# A helical minibinder against an HxlR-type helix-turn-helix protein

The binder covers a surface of helices and loops on a bacterial HTH hxlR-type domain-containing protein, where hydrophobic side chains lie among charged ones. It is a 75-residue minibinder that presents two helices to this site.

Target sequence: MKAEAEKDERLTCEVETTLKVIGGRWKVLIIRELLSGIKRFGELQRALPGITQKMLTQQLREMEEDGIIHRQVYAQIPPKVEYSLTPLGVSLQPILHAMHEWAVKHYYQTNINQKSQVEPI

Starting binder: SLLRLLRVQIRLSEKDVRWIRRTIREDRQELREARAAGDTAEIRKARRDLRGDIRLLRAEIRFVQRLKRAARAAQ

Predicted structure:
């Protein structure tokens, strides 16, 4: 009895830790972009329609603090700044894949049952 | 539990809402300063930033509202 309840509580806490790292509207999308390679700021902003420069800057700062991206500054003229995933960041790929697979299956089933005309794409 | 995870996401998104509101206050201050200086280029920039941040705020608020509805349904 208690062992099962403690096990369920522990699992929820560990998922919350992961959610704090990848949660919100933008961080998963940023990781997805960086899985395809090293990017500069403008490339990331262009890939995320609707994000502002200030919001992207804040998201990247948080992700660097969490250790999932690396910000590389090349001291040249003009200076070059590149973003990439750390090994910890790359390790999130199976989680993103599982989320993608679930959404594809759920959205397909939901659209069949709910008439897809209401939910484009 | 699903309710606990929804509450975590709500907290994260409300943090973003507060941050965007602060950014909008900064945008408005920059617009006031640009107008006082007569700096036409800075006026245009501040207006663009303000419009973009207001659109972002509205989108983020709608997202929080959807999460809160989902959390109520899970109770």
């Amino acid at each position: 009895m208690k062992a099962e309840a403690e096990k369920d509580e522990r699992l929820t806490c560990e998922v919350e830790t992961t959610l704090k790292v990848i949660g919100g509207r933008w961080k998963v999308l940023i990781i997805r972009e960086l899985l395809s390679g090293i990017k500069r700021f403008g490339e990331l902003q262009r890939a995320l329609p609707g994000i502002t420069q200030k919001m992207l800057t804040q998201q990247l700062r948080e992700m660097e603090e969490d250790g999932i991206i690396h910000r590389q500054v090349y001291a040249q003229i003009p200076p070059k700044v590149e973003y990439s995933l750390t090994p910890l960041g790359v390790s999130l790929q199976p989680i993103l894949h599982a989320m993608h697979e679930w959404a594809v299956k759920h959205y397909y089933q939901t659209n069949i049952n709910q008439k897809s005309q209401v939910e484009p794409i | 539990s699903l309710l606990r995870l929804l509450r975590v996401q709500i907290r994260l998104s409300e943090k973003d809402v507060r941050w965007i509101r602060r950014t909008i206050r900064e945008d408005r201050q920059e617009l006031r300063e640009a107008r006082a200086a007569g700096d036409t280029a800075e006026i245009r920039k501040a207006r663009r930033d303000l419009r973009g941040d207001i659109r972002l705020l509205r989108a983020e608020i709608r997202f929080v509202q959807r999460l809160k509805r989902a959390a109520r349904a899970a109770q």

The binder's first helix runs past the target's Glu16, Leu19, Gly24, Lys54 and Met55, while its second meets the target's Arg25 and Thr52. All structures here are predicted, and the binding outcomes are computed from their interfaces rather than measured.

Each variant is compared with the reference, the best design up to that point. Replacements and residues belong to the binder unless marked as the target's.

## 1. Positions 5, 16, 26 and 63

With L5Y, D16F, E26L and F63D, predicted affinity is far lower. In the reference, Leu5 rests against the target's Val15, Glu16 and Leu19, Asp16 against target Met55, and Phe63 against target Arg25; Glu26 has no regular partner. The variant cannot be placed reliably, so the damaging change is unknown.

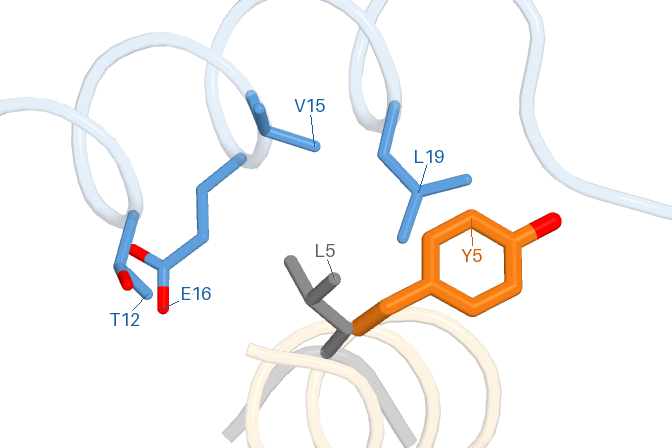
L5Y laid onto the earlier pose near target Val15, Glu16 and Leu19, with the old side chain gray, the new one orange and the target blue. Each close-up shows one of several predicted models, with close polar atoms joined by dashes; the discussion ignores those that don't recur across predictions.

## 2. Positions 8, 9, 26 and 30

The variant with V8L, Q9R, E26N and E30L is predicted to bind more weakly. Leu8 keeps the valine's contacts with target Glu16 and Leu19, and position 26 stays free. However, Arg9 loses the glutamine's hydrogen bond to the target's Gly24 backbone, and uncharged Leu30 gives up a salt bridge to target Lys54. Either loss could contribute.

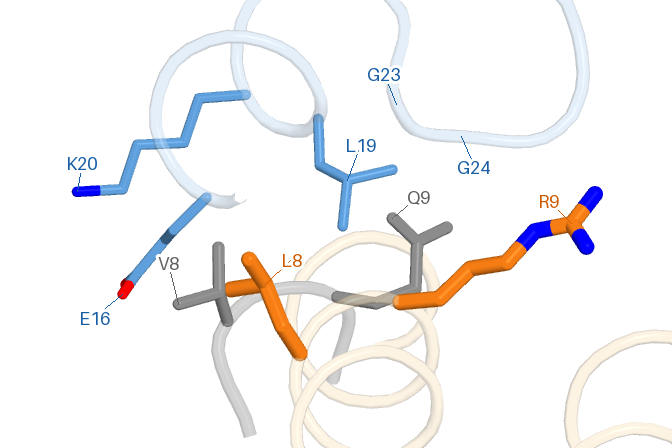
V8L and Q9R beside target Glu16, Leu19 and Gly24.

## 3. Positions 8 and 12

V8R with L12W is far inferior by the score. Val8 and Leu12 both cover target Leu19, and Leu12 also lies against target Gly23. Long arginine and bulky tryptophan may not fit this close approach, though the resulting pose is too uncertain to tell.

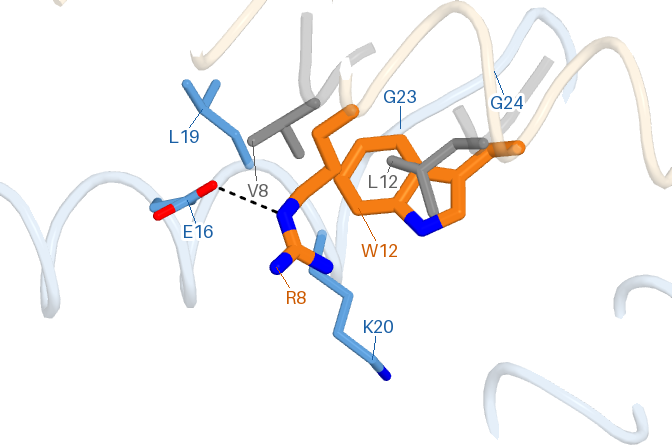
L12W and V8R near target Glu16, Leu19 and Gly23.

## 4. Position 19

W19F is predicted to bind more tightly and becomes the reference. Phenylalanine contacts the same target residues as tryptophan: Lys54, Met55 and Gln58. Binder Glu26 also gains a salt bridge to that lysine. The smaller ring may fit better among these flexible side chains.

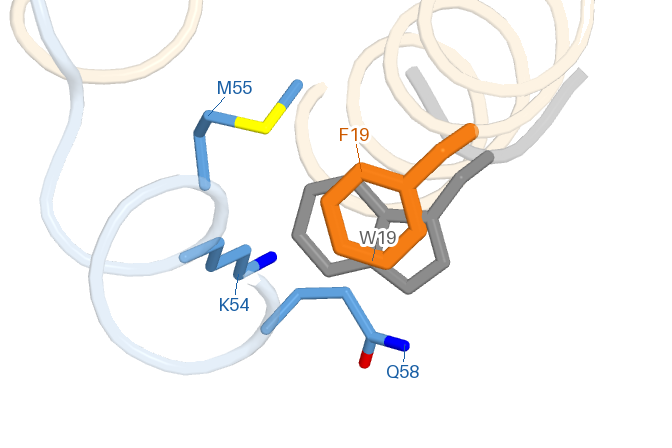
W19F with target Lys54, Met55 and Gln58.

## 5. Positions 5 and 60

L5F and E60D together give much lower predicted affinity. Phe5 still meets target Val15 and Leu19. The shorter Asp60 keeps the salt bridge to target Arg25 but no longer lies along its side chain. Binder Arg11 also comes near target Lys20, a potentially repulsive pairing.

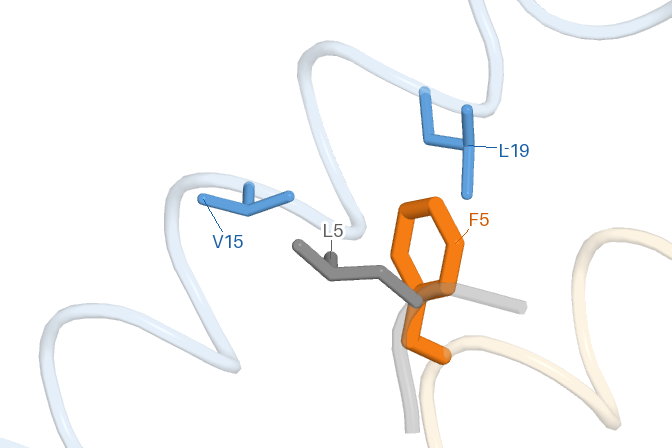
L5F against target Val15 and Leu19.

## 6. Positions 11 and 16

With R11H and D16F, the design is predicted to bind far worse. Arg11 only grazes target Glu16 in the reference, while Asp16 sits against target Met55. No dependable pose emerges. D16F also appears in variant 1, suggesting that a ring is too large here, but it is not tested alone.

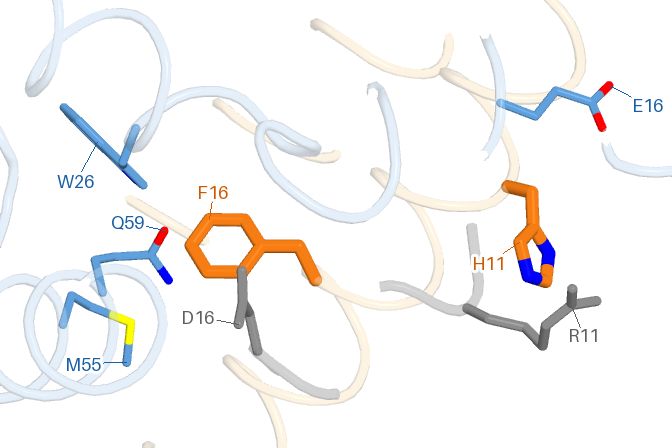
D16F and R11H near target Glu16, Met55 and Gln59.

## 7. Positions 16, 20, 30 and 56

Predicted affinity is far lower for D16S, I20V, E30P and L56W, and the binder's placement is uncertain. Asp16, Ile20 and Leu56 all border target Met55, so resizing them may spoil the fit. Proline removes the charge that pairs with target Lys54 and may also distort the first helix.

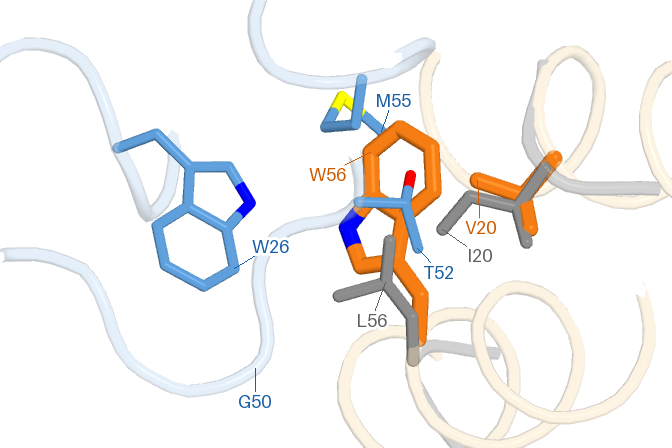
L56W and I20V laid onto the earlier pose near target Trp26, Thr52 and Met55.

## 8. Position 60

E60D alone is inferior by the score. The salt bridge to target Arg25 survives, but both position 60 and Phe63 stop packing against that arginine. Glutamate's extra methylene seems useful in this setting. The drop is smaller than in variant 5, implying that L5F adds a cost there.

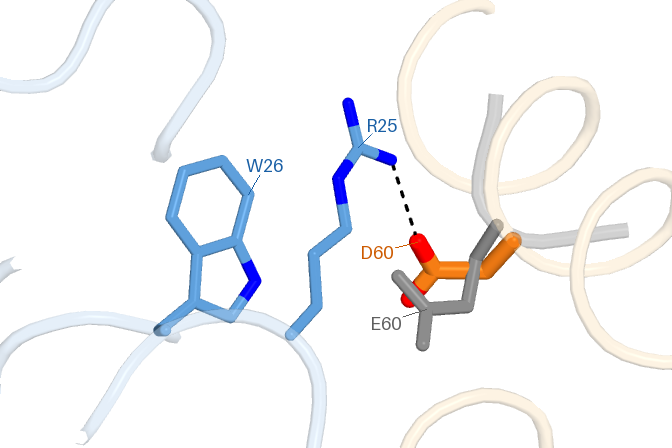
E60D beside target Arg25 and Trp26.

## 9. Position 56

L56I is predicted to bind much more weakly. Leucine touches target Trp26, Thr52 and Met55; isoleucine leaves the tryptophan and instead reaches target Gly50 and Ile51. Asp53 gains contact with target Thr52, while Asp16 loses target Met55. The two side chains are isomers, so shape is the likely issue: isoleucine branches closer to the backbone.

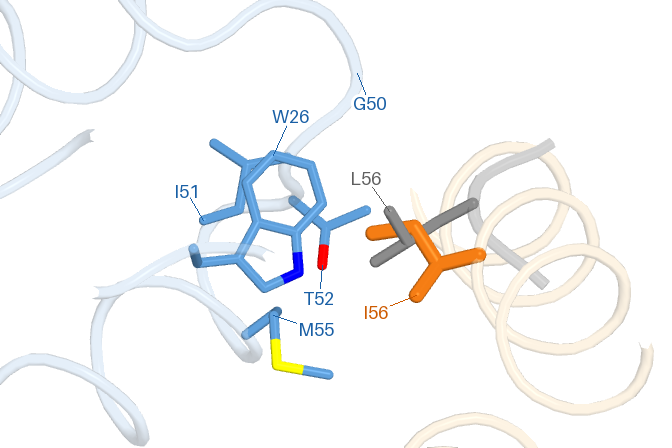
L56I among target Trp26, Gly50, Ile51, Thr52 and Met55.

## 10. Positions 20 and 59

I20L with A59E gives higher predicted affinity, and both carry forward. Leu20 keeps the contact with target Met55. Where alanine hardly reached target Arg25, Glu59 forms a salt bridge. Arg55 gains a hydrogen bond to the target's Gly50 backbone, and Asp53 settles against target Thr52.

The gain comes despite Gln9 losing its hydrogen bond, Phe63 leaving target Arg25, and Asp16 leaving target Met55 and nearing the like-charged target Glu62. The new bridge is a plausible cause, but neither replacement is isolated.

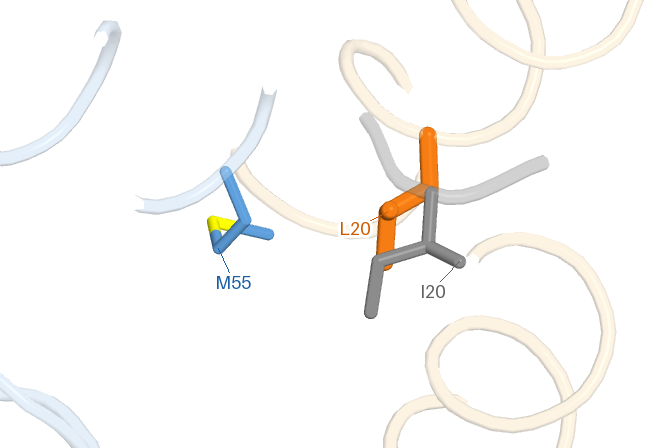
I20L against target Met55.

## 11. Positions 4, 8, 11 and 56

The combination R4Q, V8A, R11K and L56F is predicted to bind far worse, with no trustworthy pose. In the reference, both arginines pair with target Glu16; glutamine removes one charge and lysine shortens the other's reach. Alanine offers less cover for target Leu19, and phenylalanine may crowd target Thr52 and Met55.

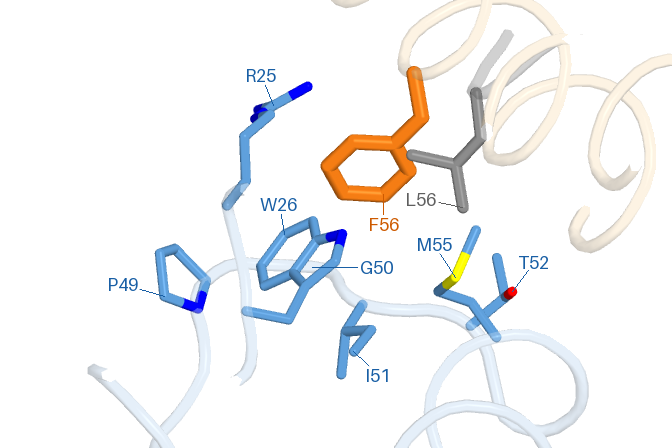
L56F near target Trp26, Thr52 and Met55.

## 12. Positions 1, 8, 9 and 59

S1R, V8Y, Q9N and E59W yield a design far inferior by the score. Arg1 finds no lasting partner, Tyr8 keeps the contacts with target Glu16 and Leu19, and Asn9 only brushes target Gly24. Trp59 lies against target Arg25 but cannot form a salt bridge, and Arg55 loses its hydrogen bond. These polar losses may outweigh relief of the repulsion between Asp16 and target Glu62.

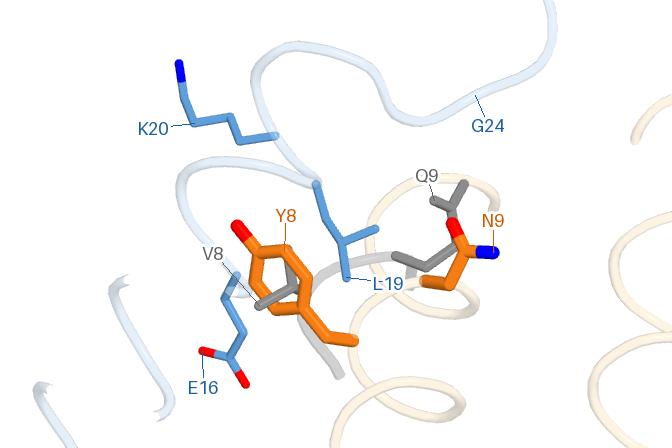
V8Y and Q9N near target Glu16, Leu19 and Gly24.

## 13. Positions 13, 40, 60 and 63

With S13V, T40R, E60D and F63Y, predicted affinity is higher, and all four enter the reference. Val13 lightly touches target Gly24, while Arg40 and Tyr63 make no consistent contact. Gln9 regains its hydrogen bond and rests against that glycine, and Leu5 gains contact with target Leu19 as Leu12 loses it.

Asp60 bridges to target Arg25, which Glu60 no longer engages once I20L and A59E are present. This context may explain the contrast with variant 8, although the other replacements could be responsible for the gain.

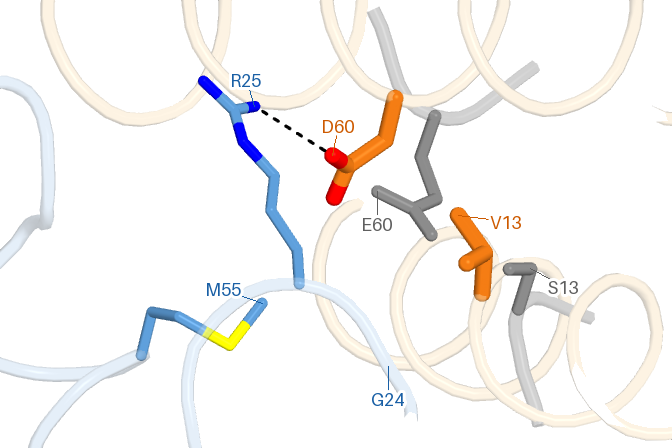
E60D and S13V near target Gly24 and Arg25.

## 14. Positions 9 and 53

Q9K plus D53Y is predicted to bind far more weakly. The original side chains hydrogen-bond to the target, Gln9 to the Gly24 backbone and Asp53 to Thr52. Longer lysine and bulky tyrosine may not reproduce that geometry, but the model gives no clear binding arrangement.

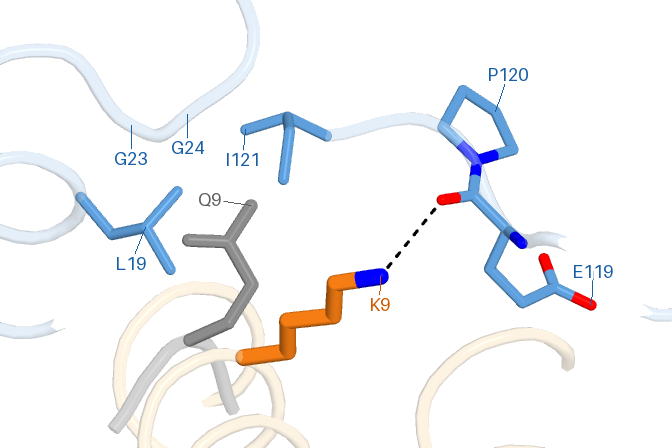
Q9K near target Leu19, Gly23 and Gly24.

## 15. Positions 12 and 20

For L12S and L20F, predicted affinity is much lower. Small, polar Ser12 only skims target Gly23, which leucine covered. Phe20 still meets target Met55, but Leu56 loses it. Gln9 also stops packing against target Gly24, and Asp16 loses a hydrogen bond to target Gln59. A gap at one site and crowding at the other could account for this.

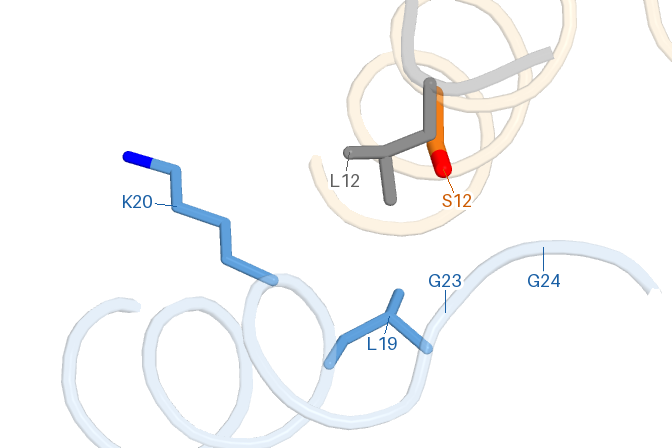
L12S beside target Leu19, Gly23 and Gly24.

## 16. Positions 5, 15, 20 and 56

The variant carrying L5I, K15E, L20N and L56H is predicted to bind far worse, and its pose is unresolved. K15E reverses the charge that pairs with target Glu62. Asparagine and histidine bring polar groups to target Met55, and isoleucine changes the shape facing target Val15 and Leu19. Their separate effects are unknown.

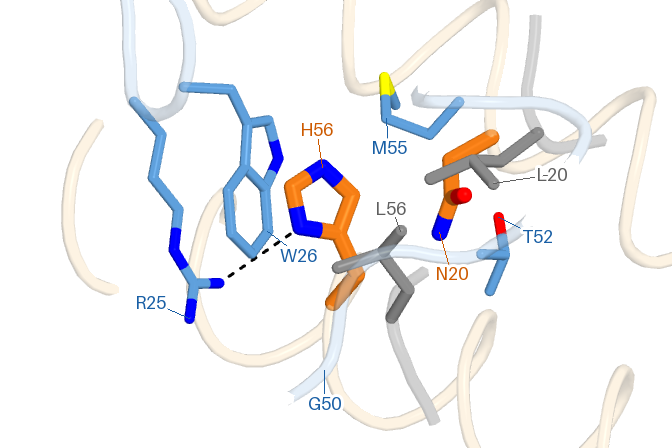
L56H and L20N near target Trp26, Thr52 and Met55.

## What this target wants

Variant 13 is the best overall, with a confidently modelled interface and far higher predicted affinity than the start. It carries S13V, W19F, I20L, T40R, A59E, E60D and F63Y.

Final binder: SLLRLLRVQIRLVEKDVRFLRRTIREDRQELREARAAGDRAEIRKARRDLRGDIRLLREDIRYVQRLKRAARAAQ

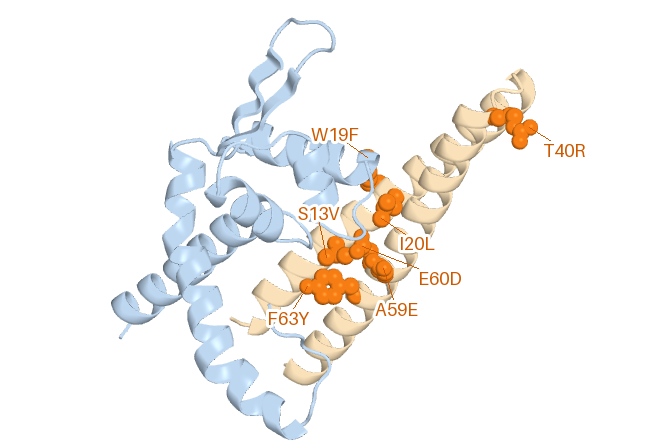
The final complex, with the target pale blue, the binder pale orange and side chains that differ from the start as orange spheres.

The predictions favor medium-sized aliphatic side chains along the target's Val15, Leu19 and Gly23, supplied by Leu5, Val8 and Leu12. Around target Met55, they favor Phe19 with leucines at 20 and 56. Single replacements support phenylalanine over tryptophan at 19 and leucine over isoleucine at 56; most other preferences are inferred from combined changes.

Polar partners surround these patches. Arg4 and Lys15 pair with target Glu16 and Glu62. Acids at 26, 27 and 30 meet target Lys54, and those at 59 and 60 meet target Arg25, with the preferred length at 60 apparently depending on context. Gln9 and Asp53 hydrogen-bond to target Gly24 and Thr52.

The predictions disfavor variants that put aromatic rings at 5, 8, 12, 16, 20 or 56, swap leucines at the interface for polar residues, or remove these salt bridges and hydrogen bonds.